The target is a YafQ-family toxin from a type II toxin-antitoxin system of Actinomycetota.

Target sequence: MLRVAYTAKFQRDVKRLKKKHYDLGPLEALIDLVAQNTPEALEELRRRHNMHDLKGEWSGSRECHVANAGDWLVIWRDEDTFVIFQRTGSHDDLFR

Starting nanobody, with residues numbered straight along the chain: QVQLQESGGGLVQAGGSLRLSCAASERTFSEYFMGWFRQAPGREREFLAQIDKSGRDTYYAESVKDRTTISRDNAKNTVYLEMNNLNADDTGIYFCAARKIDLSSSGPIKFYWGQGTQVTVSS

Modelled complex:
Amino acid sequence: MLRVAYTAKFQRDVKRLKKKHYDLGPLEALIDLVAQNTPEALEELRRRHNMHDLKGEWSGSRECHVANAGDWLVIWRDEDTFVIFQRTGSHDDLFR
Amino acid sequence: QVQLQESGGGLVQAGGSLRLSCAASERTFSEYFMGWFRQAPGREREFLAQIDKSGRDTYYAESVKDRTTISRDNAKNTVYLEMNNLNADDTGIYFCAARKIDLSSSGPIKFYWGQGTQVTVSS
């Protein structure tokens, strides 16, 4: 299981979601899958969470959807034995 | 800190079934992802199964997927492991494990381990 880090922006995003009364359980489950880094967890992320690589200014980062519906994304970067969660929220929150 | 206690181990016949329980001492049990691991003599601790906080999503090691079921009862603060068609290779110490995602704290995801329960499969 990989070590996890949260950027200051990610932590501010989480606080914003708490203020909007989001259930953070699905986010925690997604973080757990990313940190597992097993073939099974990665396949789950691809199939059920639409995991893909980002481009442009986000090159080197990955994105997936937290819920199977709605506009809730997570962006992170892999660093060998370490994963850094960068942002979470709606498309407008992240790409405005 | 959660404390975990496994039960249900012992001697079982080959071809038989195993039913393990793991009781948690903490009222926040529903905040934990739960798993089962085992360790055979002279081998590394091996992942068997895990279950999310809600009990809906389960994941199994491929080697035991067809004969293993993990479940949980959050009202009883307990996680269960059932394993069928046992053989000698299933002999070992079985551990339950808990982990919690703390969104405010970077670092390793901390595992909390039970003391383990011995399972011996007679051939």
């Amino acid at each position: 299981m990989l070590r996890v880090a949260y950027t200051a922006k990610f932590q501010r995003d989480v606080k914003r979601l708490k203020k909007k009364h989001y259930d953070l359980g699905p986010l925690e489950a997604l973080i757990d899958l990313v940190a597992q880094n097993t073939p099974e967890a990665l396949e789950e992320l691809r199939r059920r969470h639409n995991m893909h690589d980002l481009k442009g200014e986000w090159s080197g980062s990955r994105e997936c959807h937290v819920a199977n519906a709605g506009d809730w994304l997570v962006i992170w970067r892999d660093e060998d034995t370490f994963v850094i969660f960068q942002r979470t929220g709606s498309h407008d929150d992240l790409f405005r | 800190q959660v404390q975990l206690q496994e039960s249900g181990g012992g001697l079982v016949q080959a071809g038989g079934s195993l039913r393990l329980s793991c009781a948690a001492s903490e009222r926040t049990f529903s905040e934990y992802f739960m798993g089962w691991f085992r360790q055979a003599p002279g081998r590394e601790r091996e992942f068997l199964a895990q279950i999310d906080k809600s009990g809906r999503d389960t994941y199994y090691a491929e080697s035991v997927k067809d004969r293993t079921t993990i479940s949980r009862d959050n009202a009883k603060n307990t996680v269960y492991l059932e394993m069928n068609n046992l053989n000698a290779d299933d002999t070992g110490i079985y551990f339950c494990a808990a982990r919690k995602i703390d969104l405010s704290s970077s670092g390793p995801i901390k595992f909390y381990w039970g003391q383990g329960t011995q399972v011996t499969v007679s051939s």

Every gain, loss or lack of change described below is a computed estimate, as are the structures themselves; none was measured.

## I101K

What happens when Ile101, in CDR3 of the starting design (the first incumbent), becomes lysine?

Prediction: I101K is expected to be a far weaker binder, so the incumbent stays. Ile101 packs against the target's Glu28, Ile31 and Asp32. The mutant has no reliably predicted pose, so its own contacts can't be described. Lysine could in principle pair with the two acids, but its charge probably suits the nonpolar contact with Ile31 poorly.

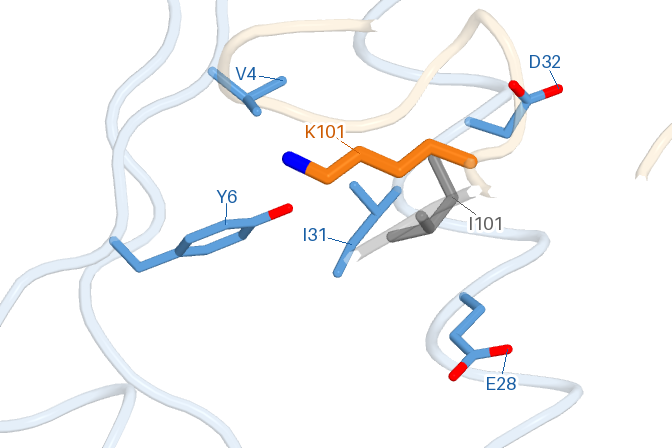
I101K laid onto the earlier design's pose, with the old side chain gray, the new one orange, and target residues including Glu28, Ile31 and Asp32 blue. Dashes in these pictures mark polar contacts in a single prediction; some don't hold up in repeat predictions, and the text doesn't count them.

## G107M

Gly107 lies further along CDR3 and has no side chain. What does methionine do there?

Prediction: G107M is predicted to weaken binding greatly, and it is not kept. In the incumbent, Gly107 forms a backbone-to-backbone hydrogen bond with the target's Val4. The mutant's placement is too uncertain to show whether that bond survives. A likely difficulty is the bulk of a long, nonpolar side chain where there was none.

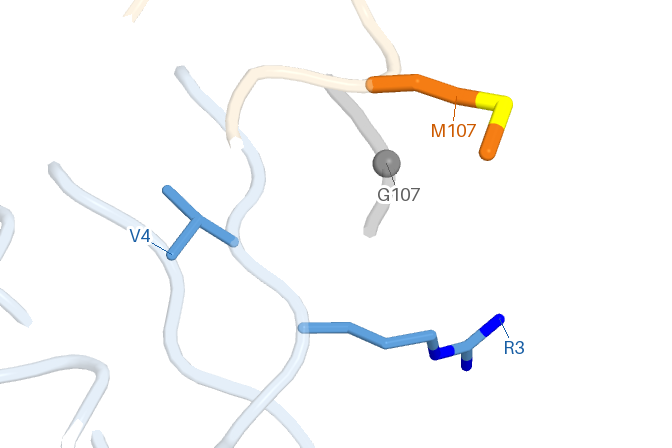
G107M, with the target's Arg3 and Val4.

## L103F

Would a larger, aromatic side chain serve better than leucine at CDR3 position 103?

Prediction: L103F scores below the incumbent, which remains in place. Leu103 packs on the target's Tyr6, Leu24 and Glu28. Phe103 gives up Leu24 but reaches Phe10, Val14, Leu27 and Ile31, and its backbone hydrogen-bonds to Gln11. Meanwhile Arg99 and Ile109 lose their packing on Met1, and Ile101 loses Asp32. The larger ring may cost more among its neighbors than it gains itself.

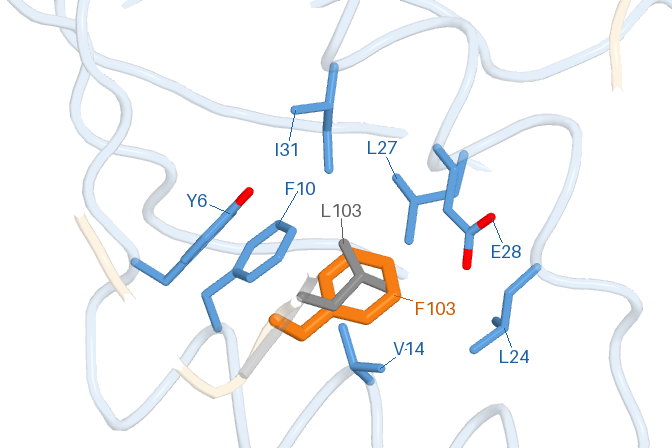
L103F, with target residues including Tyr6, Phe10, Val14 and Leu27.

## I101P

Position 101 again: what if isoleucine gives way to proline, which is also nonpolar?

Prediction: I101P is predicted to be severely damaging, and the incumbent is unchanged. The packing at stake is again that of Ile101 on Glu28, Ile31 and Asp32 of the target, and again the mutant has no dependable pose. Being nonpolar is evidently not enough here; proline's smaller, rigid ring is probably a poor stand-in for isoleucine's flexible chain.

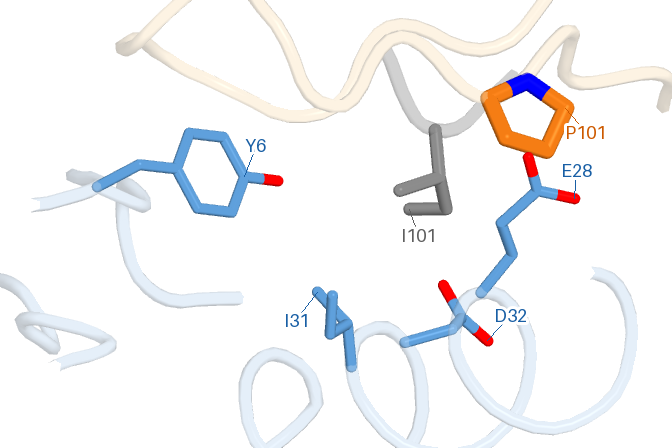
I101P, with the target's Tyr6, Glu28, Ile31 and Asp32.

## R99G

Arg99 sits near the start of CDR3. How much depends on its side chain?

Prediction: R99G is expected to reduce affinity sharply, so arginine stays. Arg99 packs on the target's Met1 and forms a salt bridge with Asp32. Glycine has no side chain to do either, which is the likely reason for the loss, although the mutant's pose is itself uncertain.

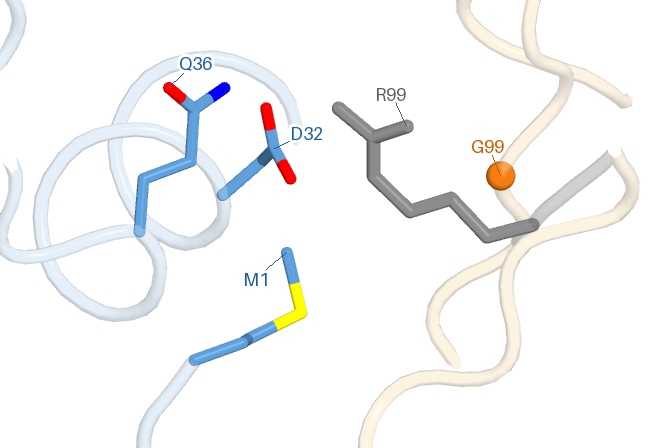
R99G, with the target's Met1, Asp32 and Gln36.

## I109M

Late in CDR3, can methionine replace Ile109, one nonpolar side chain for another?

Prediction: I109M is expected to be a weaker binder, and it is set aside. Ile109 packs on Met1 and Val4 of the target. No trustworthy pose emerges for the mutant, so the contacts don't explain the drop. Methionine's greater flexibility may make it a less settled partner.

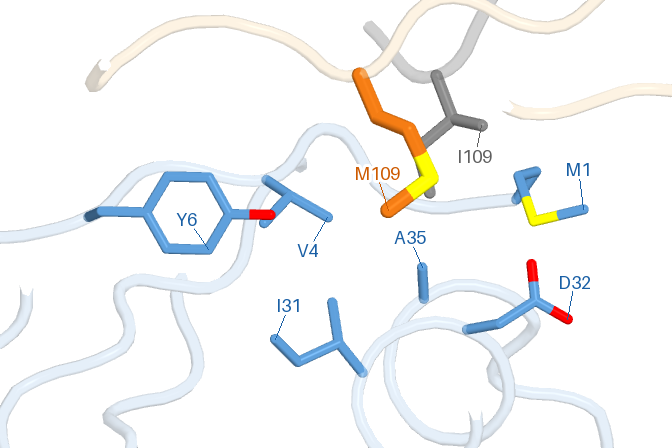
I109M, with target residues including Met1, Val4 and Ile31.

## Y59L

In CDR2, Tyr59 is replaced by leucine. What is gained or lost with the aromatic ring?

Prediction: Y59L is predicted to strengthen binding, and it becomes the new incumbent. Tyr59 packs on the target's Leu33 and Glu44, whereas Leu59 packs on Glu40. Elsewhere, Leu103 no longer touches Tyr6. This list of contacts looks no richer than the old one, so it doesn't account for the improvement.

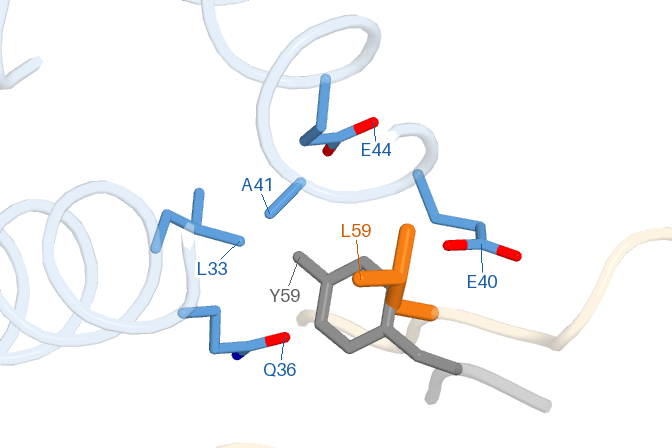
Y59L, with target residues including Leu33, Glu40 and Glu44.

## R99W

With Leu59 in place, can tryptophan take over from Arg99?

Prediction: R99W is predicted to be tolerated, scoring about level with the incumbent, which is retained. Arg99's packing on Met1 and salt bridge with Asp32 give way to a hydrogen bond between Trp99 and Asp32. The binder's Gln50 also gains a hydrogen bond to Asp32. These polar contacts may offset the lost charge pair.

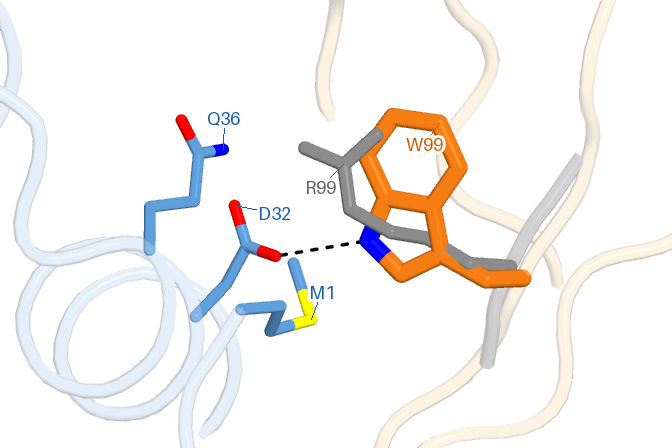
R99W, with the target's Met1, Asp32 and Gln36.

## L103S

Serine is smaller than leucine, and polar. How does it fare at position 103?

Prediction: L103S scores far below the incumbent and is not adopted. In the incumbent, Leu103 packs on Leu24, Leu27 and Glu28 of the target. The mutant has no confident placement, but a short, polar side chain is probably unable to replace leucine's nonpolar contact with the two target leucines.

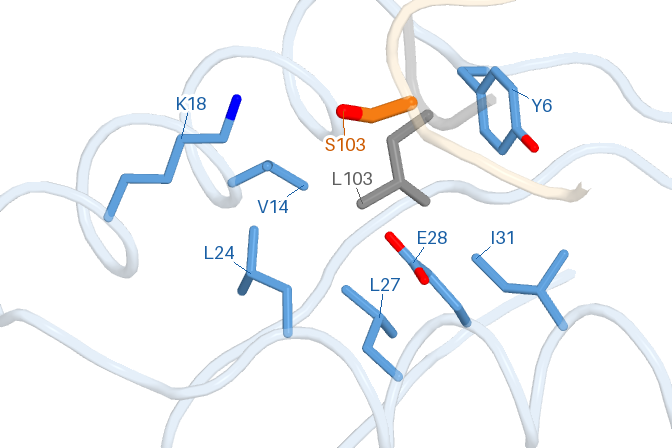
L103S laid onto the earlier design's pose, with target residues including Leu24, Leu27 and Glu28.

## F33Y

In CDR1, what does adding a hydroxyl group to Phe33 do?

Prediction: F33Y is expected to reduce affinity, so phenylalanine stays. Phe33 packs on the target's Glu28, Ala29 and Asp32. Tyr33 keeps the first two and gains a side-chain hydrogen bond to the backbone of Ala29, but loses Asp32, while Ile101 loses its packing on Ile31. The new bond apparently doesn't repay the lost packing.

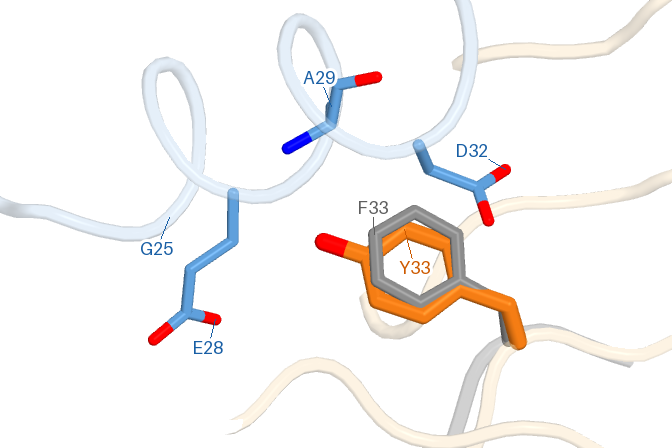
F33Y, with the target's Gly25, Glu28, Ala29 and Asp32.

## Q50P

Gln50 opens the CDR2 stretch that faces the target. What if proline takes its place?

Prediction: Q50P is predicted to be advantageous, and the incumbent now carries Y59L and Q50P. Gln50's hydrogen bond to the target's Gln36 is replaced by packing of Pro50 on that same residue. The binder's Phe47 joins in on Gln36, and the backbone of Asp102 hydrogen-bonds to Tyr6. Against this, Leu59 loses Glu40 and Ile109 loses Met1. The added packing around Gln36 may outweigh those losses.

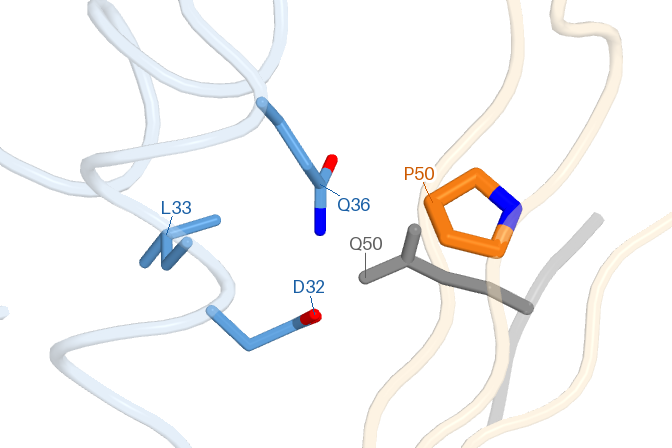
Q50P, with the target's Asp32, Leu33 and Gln36.

## D52E

Asp52, also in CDR2, becomes glutamate: the same charge on a longer side chain. Does the extra reach matter?

Prediction: D52E is predicted to weaken binding, and it is dropped. Asp52 has no steady contact with the target, and Glu52 makes only a marginal one with Ala29. The larger changes lie elsewhere. Pro50 loses Gln36, Asp57 loses its salt bridge with the target's Arg48, and Asp102 loses its bond to Tyr6, while Arg56 sits near the like-charged Arg48. Leu59 does regain Glu40. The lost contacts are a plausible cause.

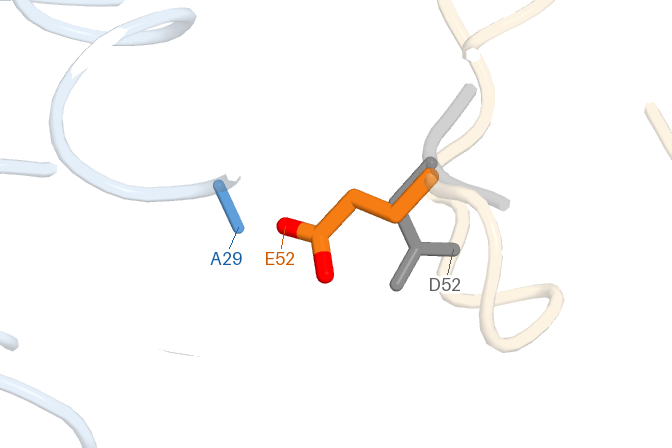
D52E, with the target's Ala29.

## G107D

Back at Gly107, what does a small, negatively charged side chain do?

Prediction: G107D scores above the incumbent and replaces it, joining Y59L and Q50P. The contacts don't readily explain why. Gly107's backbone bond with Val4 disappears, and Asp107 has no steady target contact. Ser106 loses its packing on Ala5 and its side-chain hydrogen bond to the backbone of Tyr6, and Pro108 exchanges Arg3 for Val4. In return, Phe47 packs on Thr38 and Leu103 on Val14.

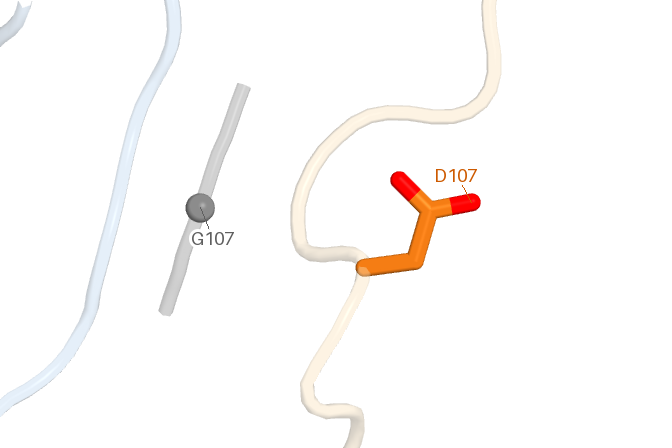
G107D, with the old binder laid onto the new pose and no target residue close enough to be drawn.

## L59W

Is there room for tryptophan, the largest side chain, at CDR2 position 59?

Prediction: L59W is predicted to be highly damaging, and Leu59 stays. Leu59 now packs on the target's Glu40, Ala41 and Glu44. Trp59 keeps Glu40 and adds Leu33 and Gln36, with a hydrogen bond to Gln36, but loses the other two. Those contacts alone don't predict so large a drop; tryptophan's size may be the problem.

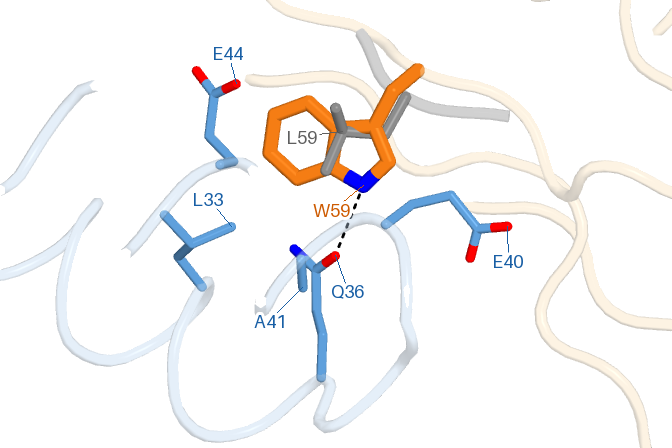
L59W, with target residues including Gln36, Glu40 and Glu44.

## R99N

What if Arg99 becomes asparagine, which is shorter and uncharged?

Prediction: R99N is expected to be a much weaker binder, leaving the incumbent in place. Asn99 swaps the salt bridge with Asp32 for a hydrogen bond and no longer packs on Met1. Phe37 picks up Met1, and Ile109 gains a backbone-to-backbone bond with Val4, but Leu59 loses Ala41 and Pro108 loses Val4 and Tyr6. Since uncharged tryptophan was tolerated here in an earlier incumbent, asparagine's small size may matter as much as its missing charge.

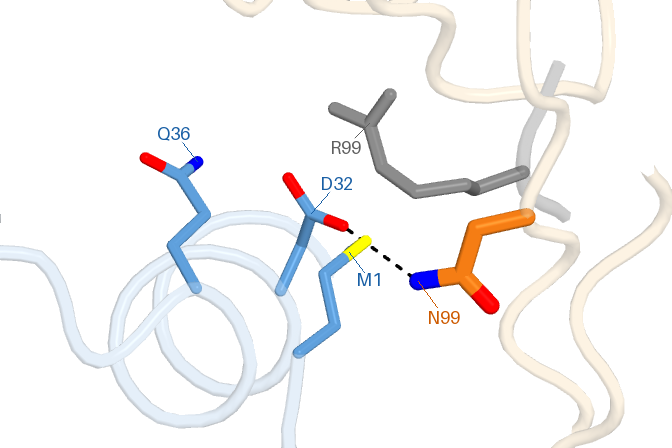
R99N, with the target's Met1, Asp32 and Gln36.

## D102N

Next door in CDR3, does Asp102 need its negative charge?

Prediction: D102N is predicted to be neutral, and the incumbent is kept. Before and after, residue 102 contacts the target through its backbone, which hydrogen-bonds to Tyr6. As the side chain has no listed role, losing its charge probably matters little.

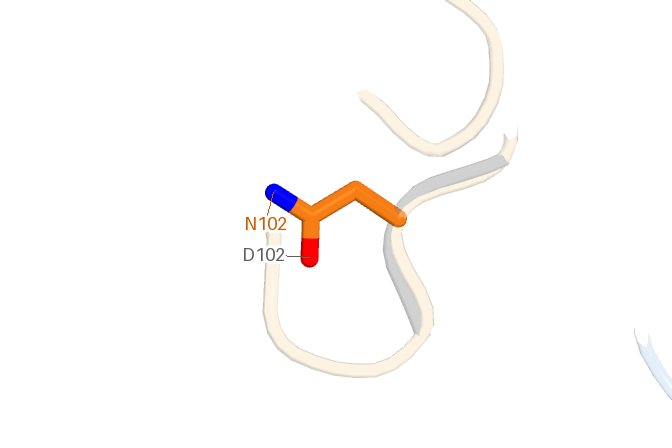
D102N, with no target residue close enough to be drawn.

## F111H

Near the end of CDR3, can histidine stand in for Phe111?

Prediction: F111H scores level with the incumbent, so phenylalanine is retained. Both side chains pack on the target's Met1. Both are also aromatic, which may be why the exchange costs so little.

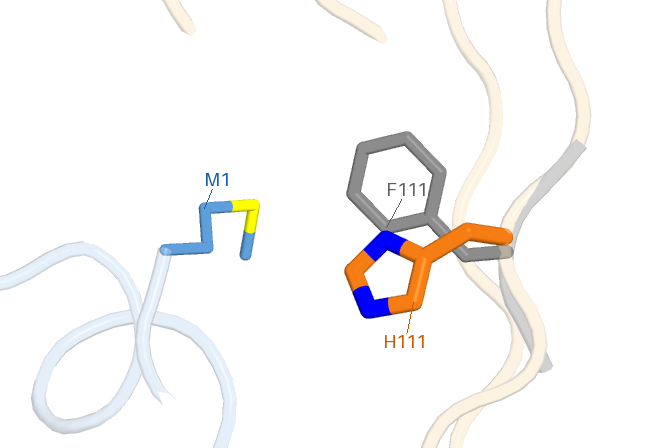
F111H, with the target's Met1.

## L103E

How does position 103 respond to a negatively charged side chain?

Prediction: L103E is expected to reduce affinity drastically, and leucine remains. Leu103 packs on Val14, Leu24, Leu27 and Glu28 of the target. The mutant has no dependable pose, but a negative charge is likely to be unwelcome among nonpolar residues and beside the acidic Glu28.

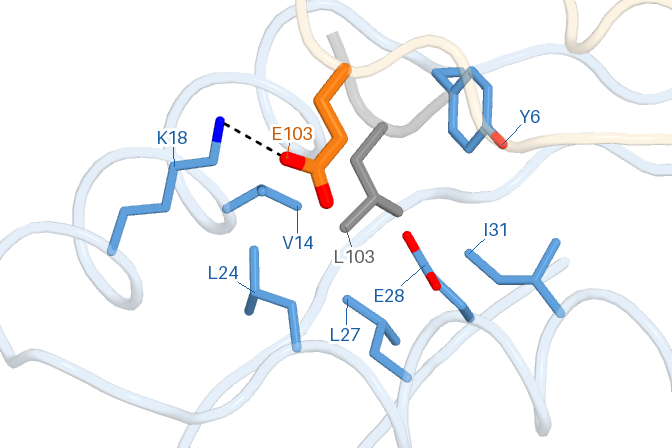
L103E, with target residues including Val14, Leu24, Leu27 and Glu28.

## L59H

Finally, what does histidine do in place of Leu59?

Prediction: L59H is predicted to leave affinity about where it was, and the incumbent stands. His59 still packs on Glu40 and Ala41, and it exchanges packing on Glu44 for hydrogen bonds to Glu44 and Gln36. The new polar contacts may roughly balance the lost packing.

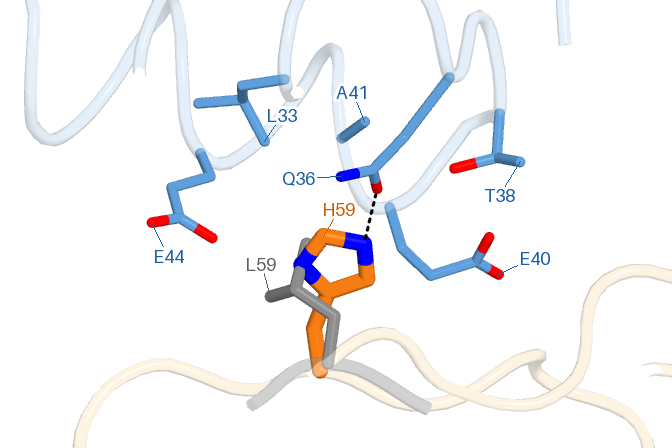
L59H, with target residues including Gln36, Glu40 and Glu44.

The overall best is therefore the incumbent carrying Y59L, Q50P and G107D, predicted to be a far stronger binder than the starting design.

Final sequence: QVQLQESGGGLVQAGGSLRLSCAASERTFSEYFMGWFRQAPGREREFLAPIDKSGRDTLYAESVKDRTTISRDNAKNTVYLEMNNLNADDTGIYFCAARKIDLSSSDPIKFYWGQGTQVTVSS

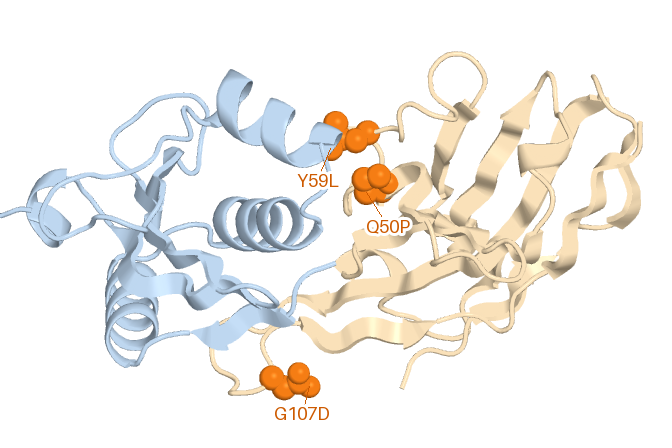
The whole final complex, with the target pale blue, the binder pale orange, and the side chains that differ from the start shown as orange spheres.

## What this target wants from a binder

The predictions favor a nonpolar core in CDR3. Leucine at 103 suits the patch formed by Val14, Leu24 and Leu27; phenylalanine is worse, and serine or glutamate far worse. Isoleucine is preferred at 101 and 109. Position 99 favors arginine, which pairs with Asp32; tryptophan is tolerated, but glycine and asparagine are not.

Around this core, Phe33 does better without a hydroxyl group, and position 111 accepts either aromatic ring tried. In CDR2, proline at 50 is favored beside Gln36, and position 59 takes leucine or histidine over tyrosine, with tryptophan to be avoided. Asp52 is best left alone, even though it barely meets the target. Position 102 works through its backbone, so asparagine serves as well as aspartate.

Position 107 favors aspartate over glycine and rejected methionine in the starting design, for reasons the contacts leave open. Lys53, which forms a salt bridge with Glu28, was never varied, so its importance remains untested.